Interviewer: The target is an AMIN-like domain-containing (lipo)protein from Streptomyces melanogenes, with this sequence: MSWASGPEPSYDRLVFDLSGGQPRIGSAERDSRLYDPPSGETKELAVSGKSYLHVNLSGADTFDTAGTRIYASPIVQPLSLPSIKGVQLTQHFEGHVEFVLSLGEHTRYNVFTLTTPGRIVVDVYH

The starting design is a 94-residue minibinder: MTLEEFFDKIGPPGFAPYKRENGGYDYIIINSKEAIKELKEIAEKVKNMSKEERKKYLREKAKEKFESYPDIPVSDEMIEAFVKFLNNFYEFMQ

Predicted starting complex, target first:
């Protein structure tokens, strides 16, 4: 895990409180507005941004094994924050999930885990 | 309206957008079977309460939720936003 260091920085913070223990960060990379949903056809993210942060997690589920949704937030969420313009659940498969953040002009970020309870935190600095 | 449609249209916006003292914002995305079960239990609990009793109970539940995240600052704005979400969910369940 890595994160920006320093006192009291200003940022937008998203906290993913995901079911099932301690999620892990697979990757966090800037990439295009395109994503590949479970249906397989490449699509564009719903919320436009100047860049897009693709966050892949493991040890997390947004749907159960019967295919029932357990994700209690909107699939597409416009946020209108200074740095984060939207977040979208773009992929889920066997304990792996992908979220993509649509960003504005502020693109410095840190992605890290917390415990007790297990969470994933994404800070996008101002 | 289905539960999935409720979460997609109304969701828990109560964790965002609010502003911290240093100019930052916090947003919590809830994703748990247990969270959905808890929401349903809250809705059933307040079904027979007066308006004042419901408001008080929902505020207590919002505080409990945020206190489960000990490293996240809690403000009155966050609590009131989550109370609005809980009330919207209760109304949806009617």
């Amino acid at each position: 895990m890595s994160w920006a260091s320093g006192p009291e920085p200003s940022y937008d913070r998203l906290v993913f409180d995901l079911s099932g223990g301690q999620p892990r960060i697979g990757s966090a990379e800037r990439d295009s507005r395109l994503y590949d949903p479970p249906s397989g056809e490449t699509k564009e993210l719903a919320v436009s941004g100047k860049s897009y942060l693709h966050v892949n997690l493991s040890g997390a589920d947004t749907f159960d094994t019967a295919g029932t949704r357990i994700y209690a937030s909107p699939i597409v969420q416009p946020l209108s924050l200074p740095s984060i313009k939207g977040v979208q659940l773009t992929q889920h498969f066997e304990g792996h999930v992908e979220f993509v953040l649509s960003l504005g002009e502020h693109t410095r970020y840190n992605v890290f885990t917390l415990t007790t309870p297990g969470r994933i935190v994404v800070d996008v600095y101002h | 309206m289905t539960l999935e449609e409720f979460f997609d249209k109304i969701g828990p916006p109560g964790f965002a957008p609010y502003k911290r003292e240093n100019g930052g914002y916090d947003y919590i995305i809830i994703n748990s079977k247990e969270a959905i079960k808890e929401l349903k239990e809250i809705a059933e609990k307040v079904k027979n309460m007066s308006k004042e009793e419901r408001k008080k109970y929902l505020r207590e539940k919002a505080k409990e939720k945020f206190e489960s995240y000990p490293d996240i600052p809690v403000s009155d704005e966050m609590i009131e936003a989550f109370v609005k979400f809980l009330n919207n969910f209760y109304e949806f369940m009617q």

Where do they meet?

Designer: The binder's second strand pairs with the target strand running from Y11 to D17, extending the sheet. Its first helix and nearby loops lie against the target loop from R69 to I75, and a later loop reaches target D17 and R119. The structures and outcomes here are all computed by comparing modelled interfaces, and none is measured.

Interviewer: What does D8S+K33E do?

Designer: Binder D8, in the first helix, forms a salt bridge with target R69 and a hydrogen bond to the I75 backbone. Binder K33, in the second helix, rests on target I70. The variant ranks worse and has no reliable pose. Losing the salt bridge may contribute, but so may the charge reversal.

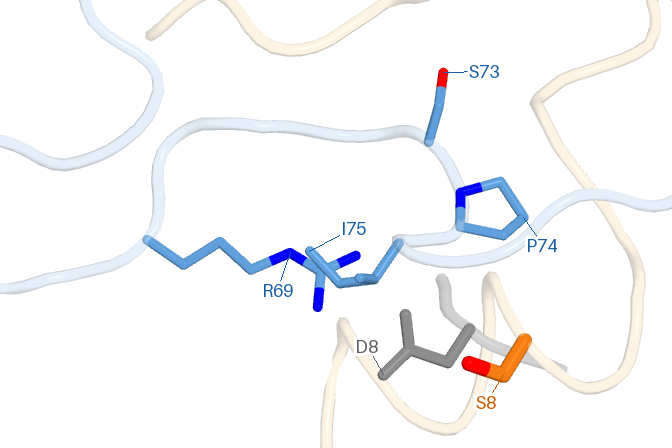
D8S, laid onto the earlier pose near target R69 and I75, with the old side chain gray, the new one orange and target residues blue. In every panel, a dashed line is a polar contact in that particular model; the text counts only contacts that most of the models share.

Interviewer: And P12E, at a loop proline that sits against target S73?

Designer: It is predicted to be neutral, so the starting sequence remains the working design. The glutamate only grazes target P74 and Q77, which suggests the proline's contact matters little.

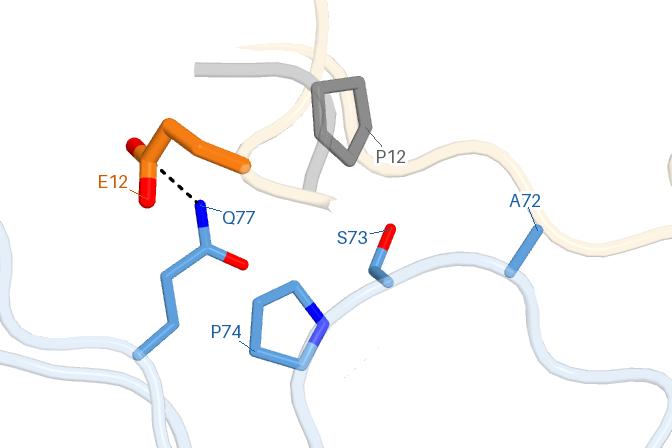
P12E beside target S73, P74 and Q77.

Interviewer: What about D8Q+D26E?

Designer: This removes the charge facing target R69 and lengthens binder D26, a strand residue that brushes target R13. It is predicted to weaken binding greatly, and the placement becomes uncertain. Glutamine can hydrogen-bond but cannot form a salt bridge, though either substitution could be responsible.

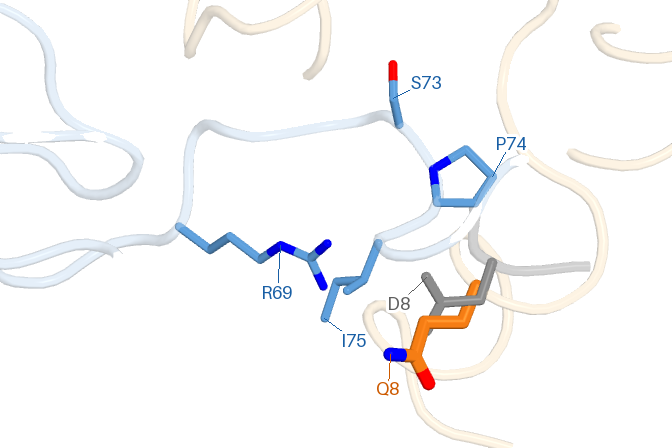
D8Q near target R69, S73, P74 and I75.

Interviewer: How does D8F fare alone?

Designer: A ring replaces the carboxylate that engages target R69 and I75, and the variant ranks far worse, without a dependable pose. Every replacement of D8 so far removes the negative charge, so I infer that this spot favors an acid.

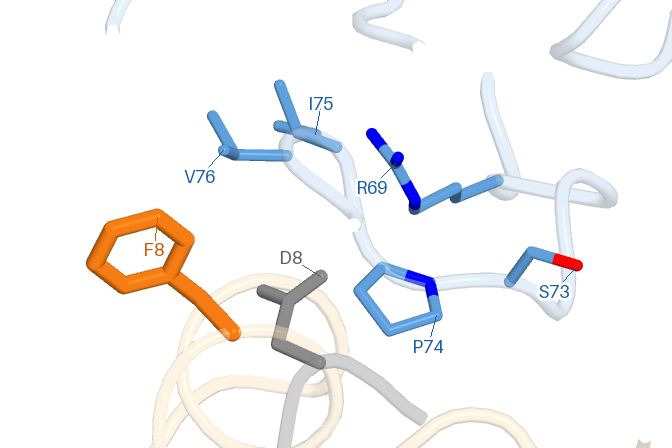
D8F near target R69 and S73 through V76.

Interviewer: What happens with A35S, where the alanine in the second helix has no lasting target contact?

Designer: Predicted binding is about unchanged, and the substitution is not kept. Serine makes no lasting contact either, so its hydroxyl apparently has little to offer here.

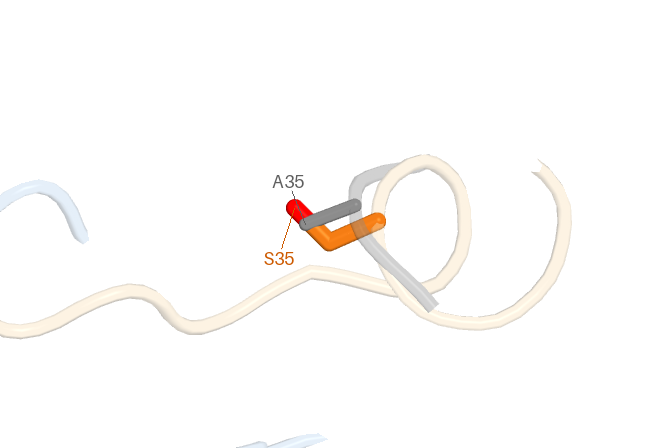
A35S, with no target residue close enough to draw.

Interviewer: And E4L+I72V?

Designer: Binder E4, in the first helix, lies against target R69, while binder loop residue I72 touches target V15. The pair is expected to reduce affinity sharply, and no trustworthy pose emerges. One substitution removes an acid beside an arginine and the other shrinks a hydrophobic contact, so either could matter.

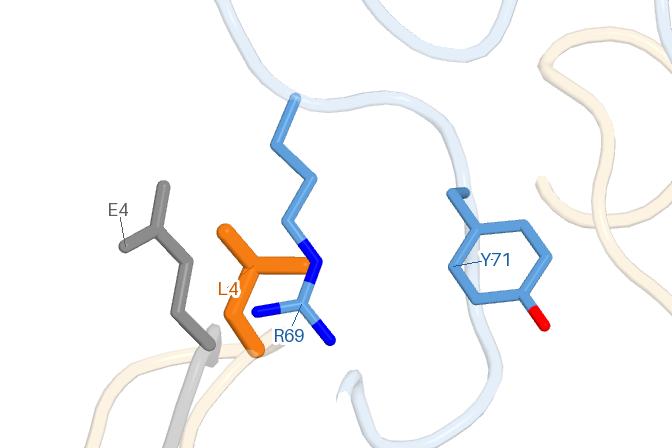
E4L near target R69 and Y71.

Interviewer: What does G23S+Y25R change?

Designer: Both sit in the pairing strand. Binder G23 skims target S10 and H126. Binder Y25 makes backbone hydrogen bonds with target Y11 and R13 and lays its ring on L81 and P82. The variant ranks far worse, with no credible placement. Arginine may suit that nonpolar patch poorly, or serine may restrict a backbone that needs glycine's freedom.

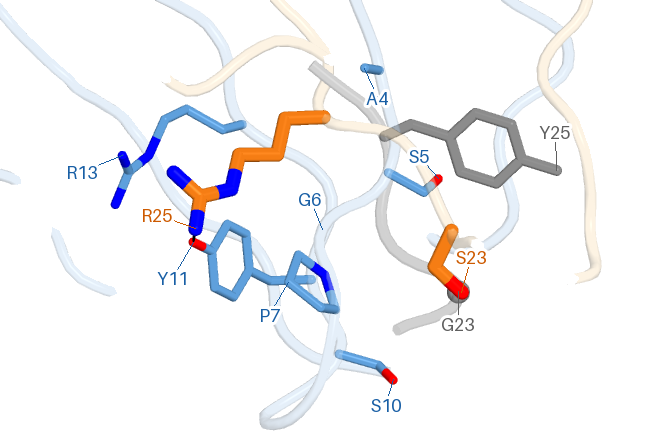
G23S+Y25R near target P7, S10, Y11 and R13.

Interviewer: What about N31F?

Designer: Binder N31, just past the strand, nestles against target L18, T62 and Y71. It hydrogen-bonds to the backbones of target D17, S19, D61 and Y71. Phenylalanine is predicted to impair binding and leaves the pose unresolved. A bulky ring lacking the amide's hydrogen bonds probably fits this niche badly.

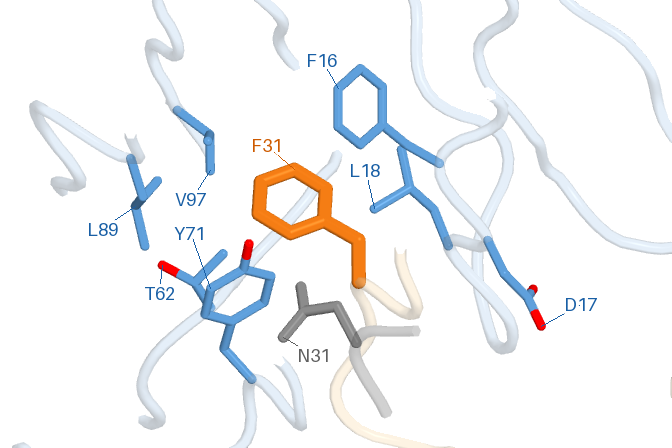
N31F among target F16, D17, L18, T62 and Y71.

Interviewer: And Y27L, in the middle of the strand?

Designer: Binder Y27 pairs with the backbone of target R13 and V15, covers L14, Q77 and L79, and hydrogen-bonds to Q77. Leucine ranks worse, and the model cannot place the binder confidently. Hydrophobicity alone seems insufficient without tyrosine's reach, flat ring or hydroxyl.

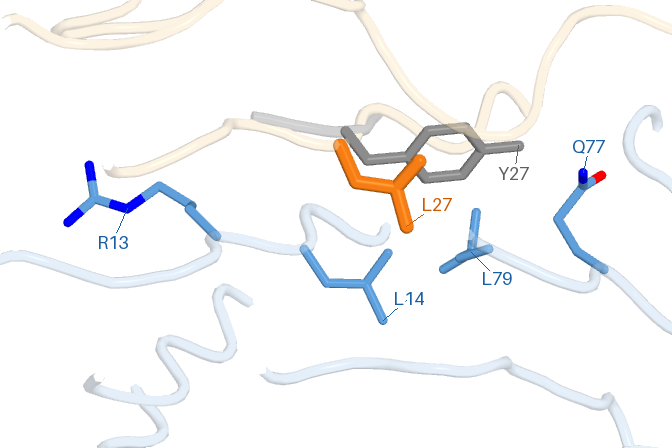
Y27L beside target R13, L14, Q77 and L79.

Interviewer: What does G11A do to a loop glycine that just grazes target P74?

Designer: It is predicted to strengthen binding and becomes the working design. Alanine itself has no persistent target contact. Elsewhere, binder P17 meets target L79, binder Y27 hydrogen-bonds to target S73, and binder N31 touches target F16, while binder P12 and N22 lose contacts. The methyl may act indirectly by restricting the loop.

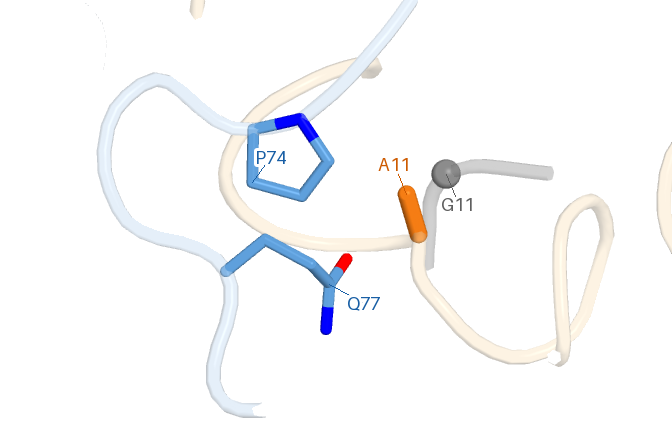
G11A near target P74 and Q77.

Interviewer: How about I29V?

Designer: In the working design, binder I29 pairs with the backbone of target V15 and D17, and its side chain meets L14, F16, Y71, S73 and V87. The substitution is predicted to be deleterious. Valine keeps the pairing but no longer reaches S73 or V87, so it probably underfills this largely hydrophobic pocket.

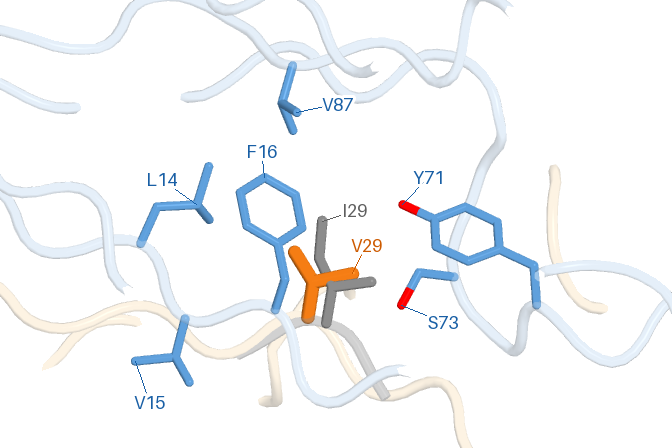
I29V among target L14, F16, Y71, S73 and V87.

Interviewer: And L3E+I10E, both in the first helix?

Designer: Binder L3 lightly touches target T68 and R69, and binder I10 has no regular target contact. The variant ranks worse. Neither glutamate engages the target, and the contacts of binder Y27 with target S73 and binder N31 with target F16 disappear. The added charges might disturb the binder's own packing, but the contacts leave the cause unclear.

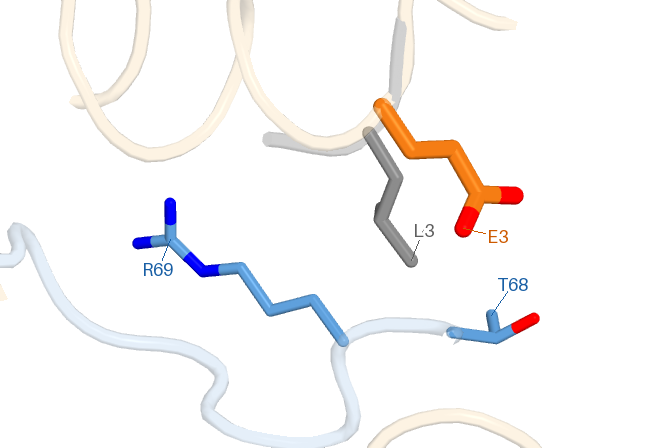
L3E near target T68 and R69.

Interviewer: What comes of D26N+Y69Q?

Designer: Binder D26 is marginally in touch with target R13. Binder Y69, in the later loop, hydrogen-bonds to target D17 and rests against D17, P117 and R119. The pair is predicted to weaken binding severely, with no reliable pose. Tyrosine has more contacts to lose, but the effects of the two substitutions cannot be separated.

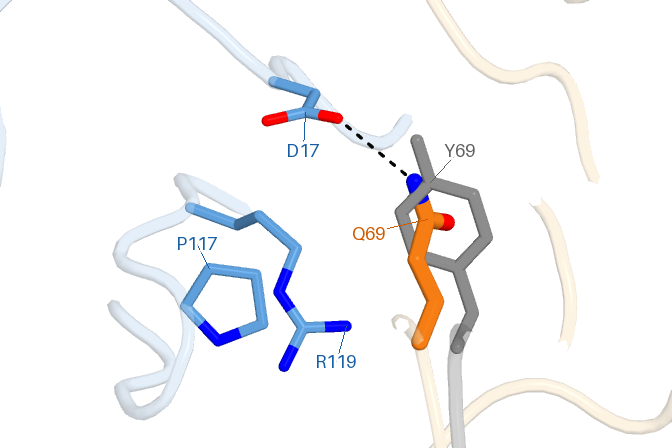
Y69Q near target D17, P117 and R119.

Interviewer: And A11G+N31D?

Designer: This restores glycine in the loop, where alanine has no steady partner, and puts an acid in the asparagine's niche among target F16, L18, T62, I70 and Y71. It is expected to reduce affinity. The pose shifts, with binder D31 near the like charge of target D17, and binder Y27 loses its pairing with target R13. Repulsion is plausible, but undoing G11A could also account for the decline.

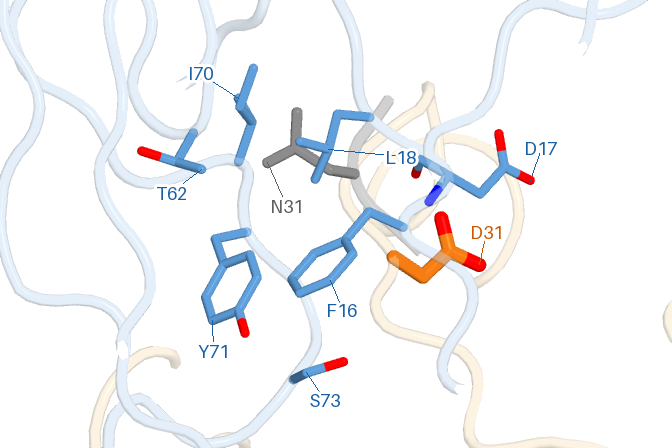
N31D near target F16, D17, T62 and Y71.

Interviewer: What about G14N+A35S, where neither the loop glycine nor the helix alanine has a lasting target contact?

Designer: Together they are predicted to improve binding, and both join G11A in the working design. Binder N14 hydrogen-bonds to the backbone of target A72, while S35 just brushes target D17. Binder F7, I30 and P70 gain packing on target R69, A72 and R119 respectively, though some contacts with target S73 and L79 go. Since A35S alone was neutral in the starting design, the asparagine is the likelier contributor, but it is never tested alone.

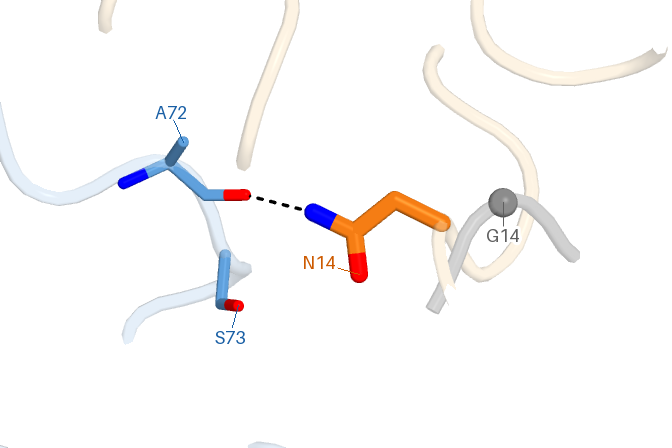
G14N beside target A72 and S73.

Interviewer: How does Y69D fare, at the tyrosine that lies against target D17 and hydrogen-bonds to it?

Designer: It ranks far worse. Binder D69 and D71 both form salt bridges with target R119, but the tyrosine's contacts with D17 vanish and binder P70 leaves R119. The new charge pairs apparently cannot replace the ring and hydroxyl, a reading that also fits the variant containing Y69Q.

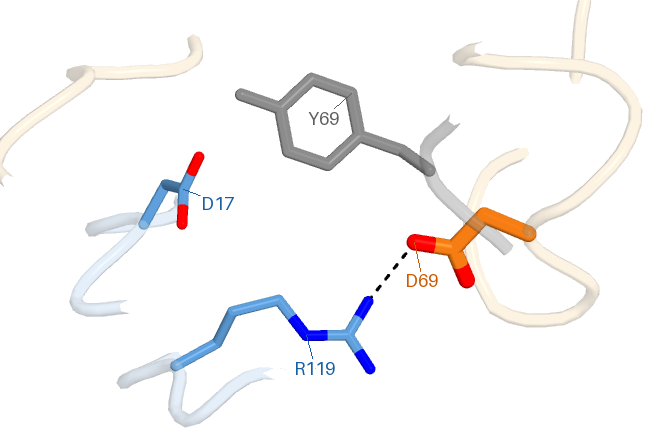
Y69D near target D17 and R119.

Interviewer: And P17F, at a binder loop proline resting on target L81?

Designer: It is predicted to be strongly deleterious. Phenylalanine finds no stable target contact, binder I30 loses its pairing and packing with target A72, and binder F7 parts from target R69. Proline may hold the loop in a shape that supports those contacts.

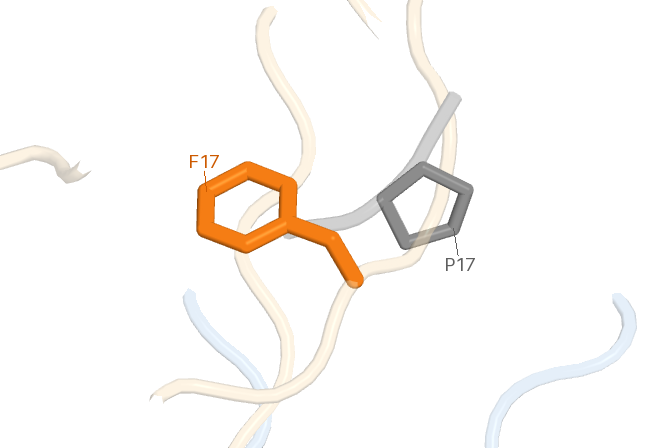
P17F, with the old binder laid onto the new pose and no target residue close enough to draw.

Interviewer: Which design comes out best overall?

Designer: G11A+G14N+A35S ranks far better than the start, and its interface is modelled with confidence. Its sequence is: MTLEEFFDKIAPPNFAPYKRENGGYDYIIINSKESIKELKEIAEKVKNMSKEERKKYLREKAKEKFESYPDIPVSDEMIEAFVKFLNNFYEFMQ

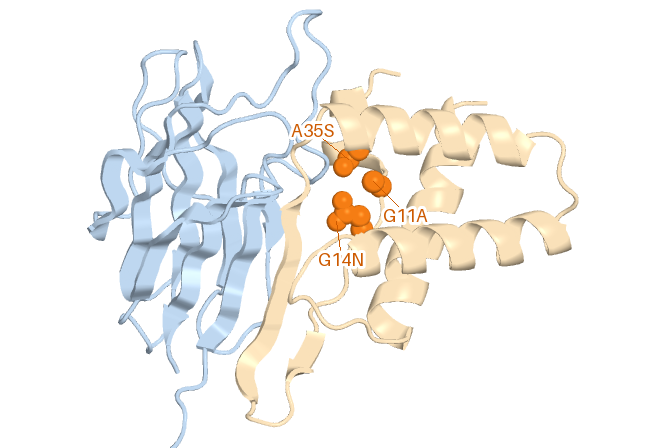
The final complex, with the target pale blue, the binder pale orange and side chains that differ from the start as orange spheres.

Interviewer: So what does this target want from a binder?

Designer: The predictions favor a strand paired along target Y11 to D17, with side chains that fill the neighboring surface. That means tyrosine at binder position 27 over target L14, Q77 and L79, isoleucine at 29 reaching target V87, and a small neutral amide at 31. Tyrosine at 25 covers target L81 and P82, though it is only changed in combination.

On the flanks, they favor aspartate at binder position 8 facing target R69, and tyrosine at 69 bonding to target D17. In the loop after the first helix, they favor alanine at 11, proline at 17 and probably asparagine at 14, which reaches the target A72 backbone.

They argue against shrinking the side chains at 27 and 29, putting a bulky ring at 8, 17 or 31, or trading the tyrosine at 69 for an acid, even one that forms a salt bridge.